# Substitutions in an antibody Fv against a phage tail assembly protein

The target was a phage tail assembly protein from an unclassified Sphingomonas.

Target sequence, possibly a single domain of the protein: MKTTTFTLQSAISAASTIVHEAGTVIIIRQPKAGELRGLSTNPLIQGDYTALETLAPRITQPRLEKQHIAEMDPADLTQLHLEVLDFLLPSAAKQALSPTE

Starting Fv, with heavy (H:) and light (L:) chains each numbered sequentially: VH: DVQLQESGPSLVKPSQTLSLTCSVTGDSITDTFWSWIRKFPGNRLEYMGYVNYKTPPLYNPSLKSRISITRDTSKNQYYLDLNSVTTEDTATYYCANFEFDYWGQGTLVTVSA VL: DIVLTQSPATLSVTPGNSVSLSCRASQSIYDDLHWYQQKSHESPRLLIKFADELESGIPSRFSGSGSGTDFTLSINSVETEDFGMYFCQQNYNLLVTFGGGTKLEIK

All structures, and all effects of substitutions on binding, were computed rather than measured.

## 1. Variant H:Y53D

In the starting design, which served as the first baseline, H:Tyr53 of CDR-H2 only grazed target Thr3, Thr4 and Thr5. The predicted effect of replacing it with aspartate was strongly negative, and the baseline was kept. The variant could not be placed reliably on the target. Such light contacts hardly explained the loss, although a charge may have been poorly accommodated against this threonine-rich strand.

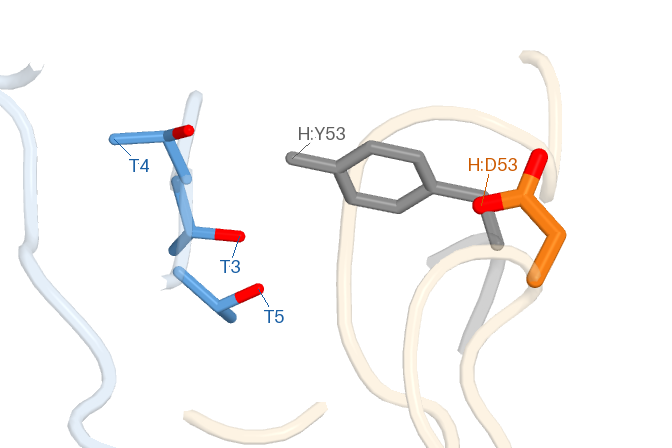
H:Y53D overlaid on the baseline pose, with the old side chain in gray, the new one in orange, and target Thr3, Thr4 and Thr5 in blue. Throughout, dashed lines are the polar contacts of just the one model drawn; only those that persist from model to model count as bonds in the text.

## 2. Variant L:L94Y

L:Leu94 of CDR-L3 rested against target Val25, Ile27, Gln61 and Pro62. Tyrosine here brought a large predicted loss and was not retained. No dependable model of the complex emerged. This mostly nonpolar patch probably suited a compact aliphatic side chain better than a long, rigid ring with a hydroxyl.

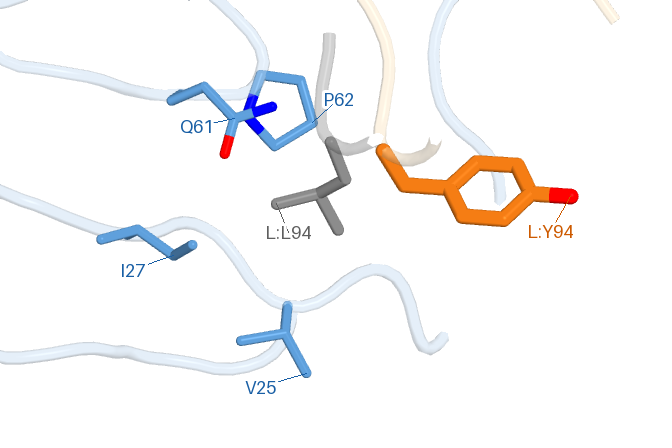
L:L94Y beside target Val25, Ile27, Gln61 and Pro62.

## 3. Variant H:Y53W/H:F98L

H:Tyr53 skimmed target Thr3 to Thr5, while H:Phe98 of CDR-H3 lay against target Thr3, Ile27 and Gln61. The double substitution was favored by the calculation and became the baseline.

H:Trp53 now packed against target Thr4, and the smaller H:Leu98 kept the contact with target Ile27. The broad indole may have reached a surface that tyrosine only approached, but the contributions of the two substitutions were not separated.

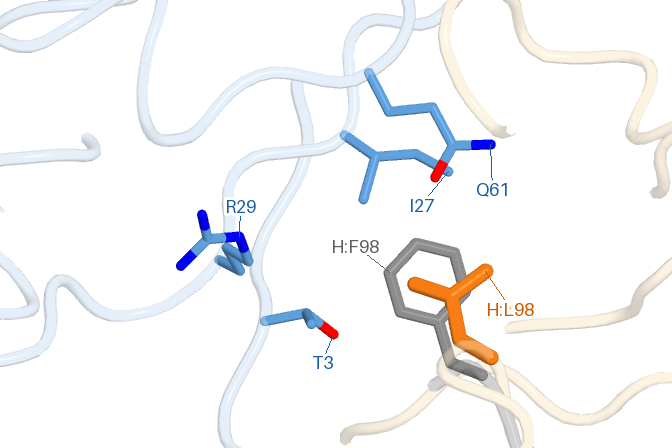
H:F98L among target Thr3, Ile27, Arg29 and Gln61.

## 4. Variant L:D31P/L:L94I

L:Asp31 of CDR-L1 formed a salt bridge with target Arg63, and L:Leu94 covered target Val25, Ile27, Gln61 and Pro62. Changing both was predicted to be deleterious, so the baseline stood.

L:Pro31 touched target Arg63 but could not pair with its charge, and L:Ile94 reached only target Ile27 and Pro62. The neighboring L:Tyr30 also lost its hold on target Arg63 and Glu65. Proline may have reshaped CDR-L1, and the branching of isoleucine close to the backbone may have worsened its fit.

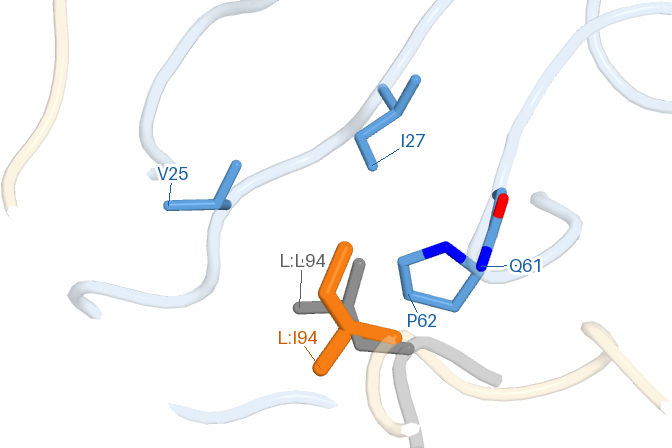
L:L94I with target Val25, Ile27, Gln61 and Pro62.

## 5. Variant H:Y50H/L:D32H

Histidine replaced both H:Tyr50 of CDR-H2, which brushed target Val25 and Ile27, and L:Asp32 of CDR-L1, which was salt-bridged to target Arg63. The calculation strongly disfavored the pair, and it was dropped. The binding geometry was left uncertain. Histidine cannot supply the negative charge that arginine attracts, a plausible cause, though the heavy-chain substitution may also have mattered.

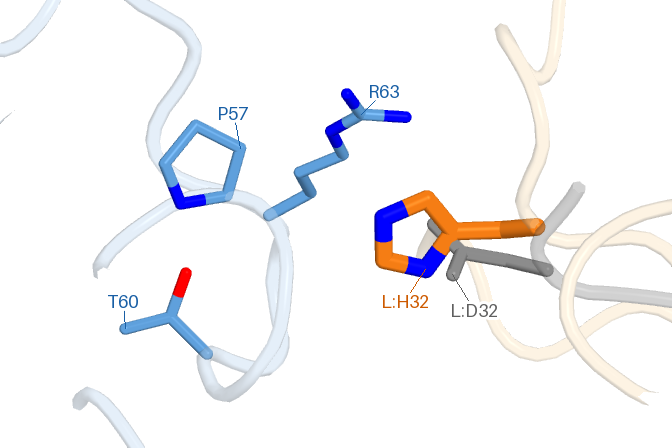
L:D32H near target Pro57, Thr60 and Arg63.

## 6. Variant H:L98S/H:D101G/L:Y30F

In CDR-H3, H:Leu98 contacted target Ile27, whereas H:Asp101 had no consistent target partner. L:Tyr30 of CDR-L1 lay against target Arg63 and Glu65 and hydrogen-bonded to the latter. Together the substitutions gave a large predicted loss and were discarded.

Without a trustworthy pose, the cause stayed open. Serine may have given up useful nonpolar packing, and glycine may have loosened CDR-H3, while phenylalanine lacked the hydrogen-bonding hydroxyl.

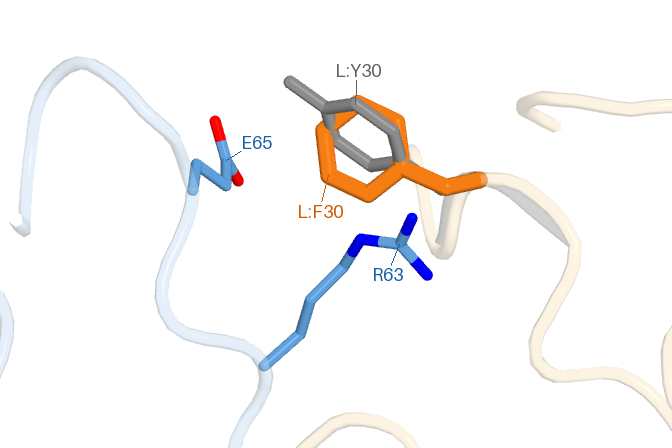
L:Y30F overlaid on the baseline pose, next to target Arg63 and Glu65.

## 7. Variant H:L98F/L:Y92W/L:N93M

This variant restored phenylalanine at H:Leu98, next to target Ile27, and altered CDR-L3. There L:Tyr92 packed against target Arg63, shared a backbone-to-backbone hydrogen bond with it, and hydrogen-bonded to target Glu65. The backbone of L:Asn93 bonded to target Gln61.

The combination was predicted to be highly deleterious and was not kept. It yielded no reliable complex. Backbone hydrogen bonds require precise loop placement, which the bulkier side chains may have disturbed.

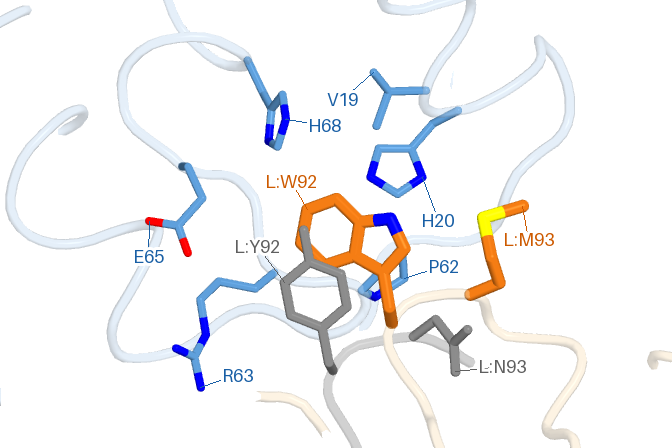
L:Y92W/L:N93M with target residues including Pro62, Arg63, Glu65 and His68.

## 8. Variant L:F50K

L:Phe50 of CDR-L2 leaned on target Arg29. Exchanging it for lysine produced a predicted gain, and this variant became the baseline.

L:Lys50 sat near target Arg29 and Arg63, where like charges would ordinarily repel. The contacts therefore did not explain the gain.

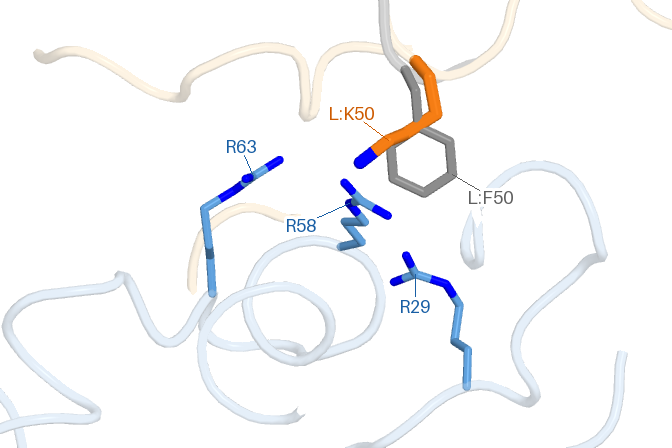
L:F50K near target Arg29, Arg58 and Arg63.

## 9. Variant H:N52Y/L:N91L/L:N93A

Three asparagines were replaced. H:Asn52 of CDR-H2 scarcely reached target Thr5, while in CDR-L3 L:Asn91 packed against target Gln61 and L:Asn93 made a backbone hydrogen bond to it. The predicted effect was sharply negative, leaving the baseline unchanged.

The Fv found no well-defined position on the target. Crowding by tyrosine or reduced polarity around target Gln61 could have been responsible.

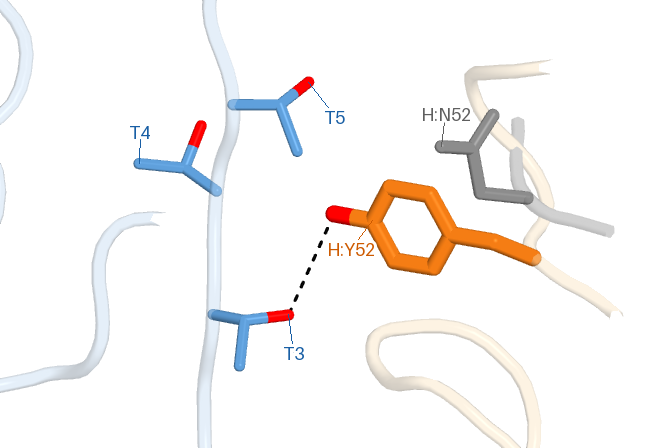
H:N52Y beside target Thr3, Thr4 and Thr5.

## 10. Variant H:E99W/L:Y92E

H:Glu99 of CDR-H3 lay against target Arg29, and L:Tyr92 engaged target Arg63 and Glu65. A large predicted loss followed their replacement, and neither substitution was carried forward.

No credible pose was obtained, so any reason was conjecture. Tryptophan removed a negative charge beside target Arg29, while L:Glu92 gave up a ring and may have been repelled by target Glu65.

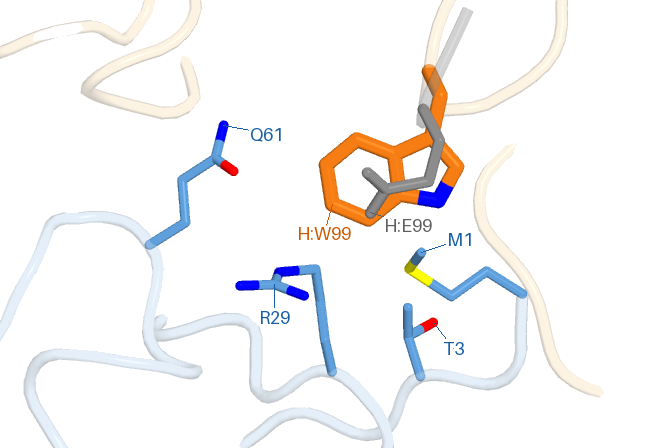
H:E99W with target Met1, Thr3, Arg29 and Gln61.

## 11. Variant H:D31N/L:E53R/L:N91S

H:Asp31 of CDR-H1 grazed target Thr3, L:Glu53 of CDR-L2 made no lasting target contact, and L:Asn91 rested on target Gln61. The set was predicted to be beneficial and was adopted as the baseline.

L:Arg53 formed a salt bridge with Glu35 on a target helix. H:Asn31 only brushed target Lys2 and Thr3, and L:Ser91 made faint contact with target Gln61. Elsewhere, H:Phe33 gained packing against target Val25, H:Trp53 against target Thr5, and H:Leu98 against target Thr3. The new charge pair was an appealing explanation, but no variant isolated it.

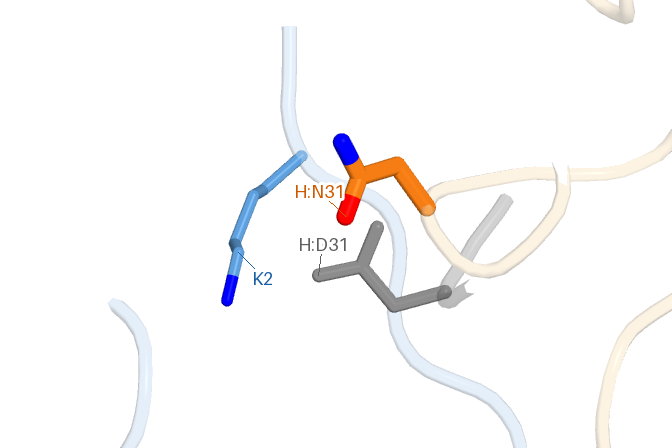
H:D31N next to target Lys2.

## 12. Variant H:E99D/L:Y30F

In this baseline H:Glu99 both packed against target Arg29 and formed a salt bridge with it. L:Tyr30 lay on target Arg63 and Glu65, with a hydrogen bond to the glutamate. The two substitutions were predicted to be roughly neutral, and the baseline was retained.

H:Asp99 preserved the salt bridge, and L:Phe30 preserved the ring packing without the hydrogen bond. This suggested that the hydroxyl was dispensable, unless the two changes offset each other.

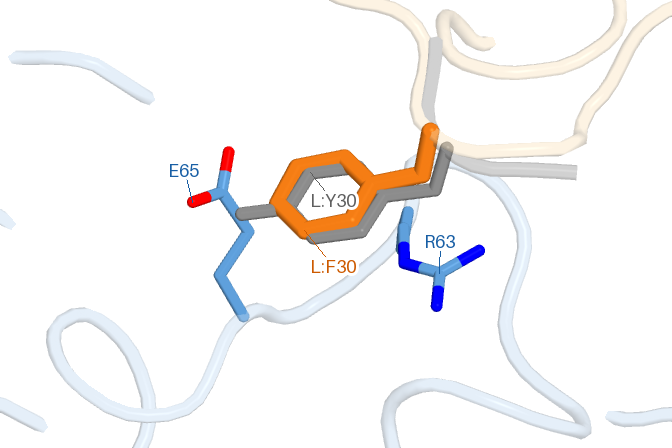
L:Y30F beside target Arg63 and Glu65.

## 13. Variant H:E99D

Here H:Glu99, the partner of target Arg29, was shortened on its own. The predicted effect was negligible, and the baseline again stayed.

H:Asp99 kept both the packing and the salt bridge, so charge appeared to matter more than length. Set beside variant 12, this implied that L:Y30F cost little, and that the loss in variant 6 more likely arose in CDR-H3.

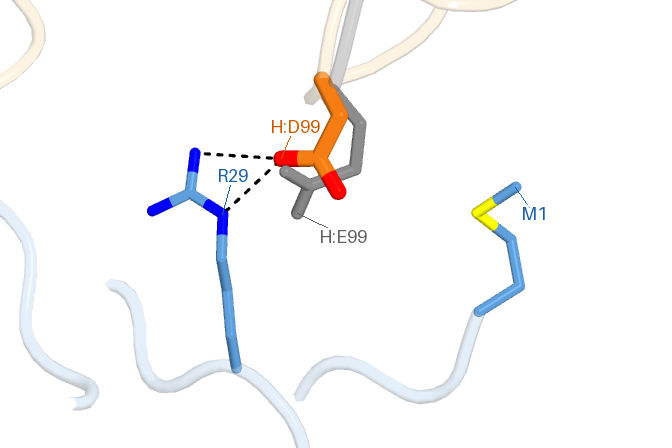
H:E99D with target Met1 and Arg29.

## 14. Variant L:K50Q/L:S91R/L:V96P

L:Lys50 sat near the like charge of target Arg63, while L:Ser91 and L:Val96 of CDR-L3 lightly touched target Gln61. This variant was heavily disfavored by the calculation and set aside.

L:Gln50 removed the positive charge near target Arg63, but L:Arg91 introduced one near target Arg29. L:Tyr30 also lost its hydrogen bond to target Glu65, although variant 12 had tolerated that. Repulsion or crowding from arginine, or loop strain from proline, seemed likelier causes.

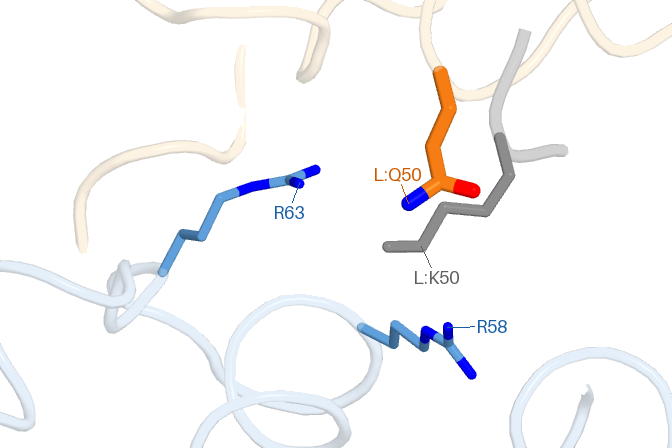
L:K50Q near target Arg58 and Arg63.

## 15. Variant L:D32E

L:Asp32, salt-bridged to target Arg63, was lengthened by one methylene group with its charge intact. The result was a large predicted loss, so aspartate stayed.

The complex could no longer be modelled with confidence. Unlike H:Glu99, this residue apparently needed an exact reach as well as a negative charge, a reading consistent with the histidine in variant 5.

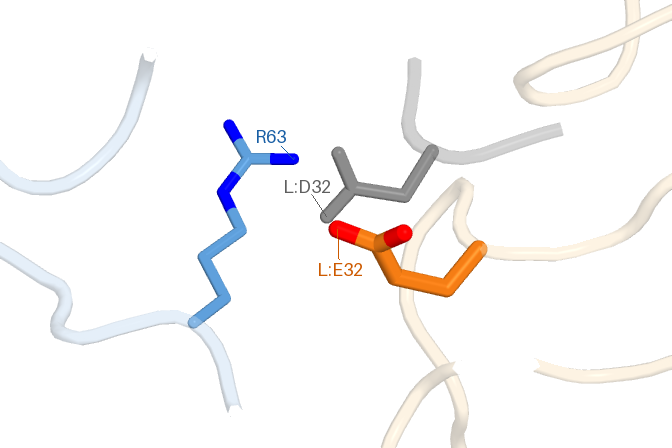
L:D32E beside target Arg63.

## 16. Variant H:N31R/L:Y30Q

H:Asn31 skimmed target Lys2 and Thr3, and L:Tyr30 packed against target Arg63 and Glu65 while hydrogen-bonding to the latter. The predicted effect of the pair was strongly negative, and it was not adopted.

H:Arg31 remained in marginal contact. L:Gln30 kept the hydrogen bond and the contact with target Arg63, but no longer packed against target Glu65. Together with variant 12, this suggested that the ring mattered more than the hydrogen bond, though an arginine near target Lys2 may also have contributed.

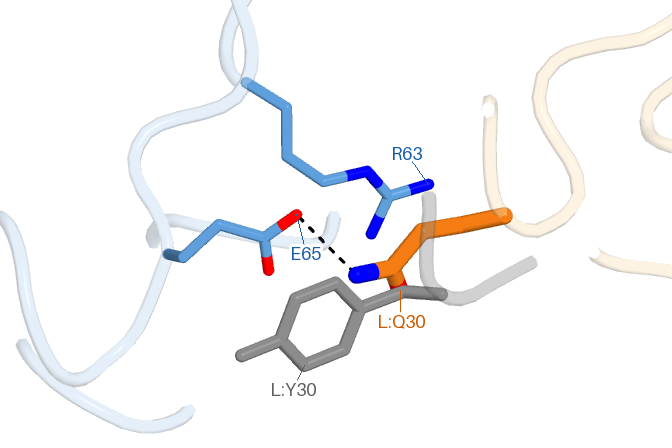
L:Y30Q with target Arg63 and Glu65.

## The final design and what the predictions favored

Variant 11 was the best overall. It carried H:D31N/H:Y53W/H:F98L/L:F50K/L:E53R/L:N91S and showed a large predicted gain over the start, with a confidently modelled interface.

Final sequence: VH: DVQLQESGPSLVKPSQTLSLTCSVTGDSITNTFWSWIRKFPGNRLEYMGYVNWKTPPLYNPSLKSRISITRDTSKNQYYLDLNSVTTEDTATYYCANLEFDYWGQGTLVTVSA VL: DIVLTQSPATLSVTPGNSVSLSCRASQSIYDDLHWYQQKSHESPRLLIKKADRLESGIPSRFSGSGSGTDFTLSINSVETEDFGMYFCQQSYNLLVTFGGGTKLEIK

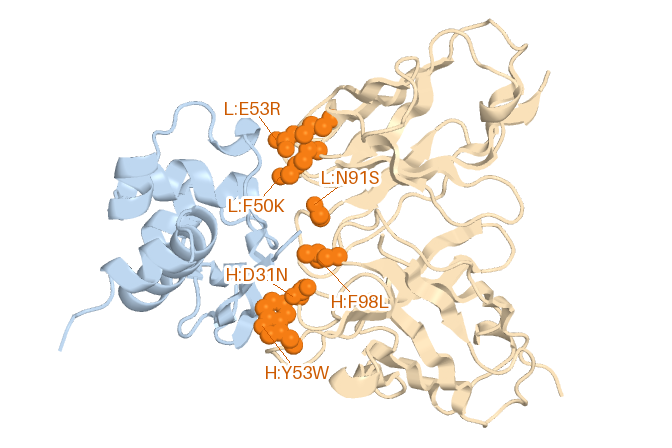
The final complex, with the target in pale blue, the binder in pale orange, and side chains that differ from the start as orange spheres.

Around target Arg63 and Glu65, the predictions favored acids alongside aromatic rings. L:Asp31 and L:Asp32 paired with the arginine, while L:Tyr30 and L:Tyr92 packed against both residues, and phenylalanine appeared acceptable in place of L:Tyr30. The backbones of L:Tyr92 and L:Asn93 bonded to target Arg63 and Gln61, respectively.

On the target strands bearing Thr3 to Thr5, Val25 and Ile27, the preferred design used aromatic H:Phe33 and H:Trp53 with aliphatic H:Leu98 and L:Leu94. H:Thr32 and H:Lys54 added hydrogen bonds, and H:Thr55 added packing. Complementary charges completed the interface, with either acid at H:99 facing target Arg29 and L:Arg53 facing target Glu35. Lysine was preferred to phenylalanine at L:50 for no evident structural reason.

The clearest things to avoid, each disfavored on its own, were aspartate at H:53, tyrosine at L:94 and glutamate at L:32. On the less direct evidence of combined substitutions, the predictions also argued against prolines in the light-chain contact loops, bulkier residues at L:91 to L:93, and removal of the ring at L:30 or L:92.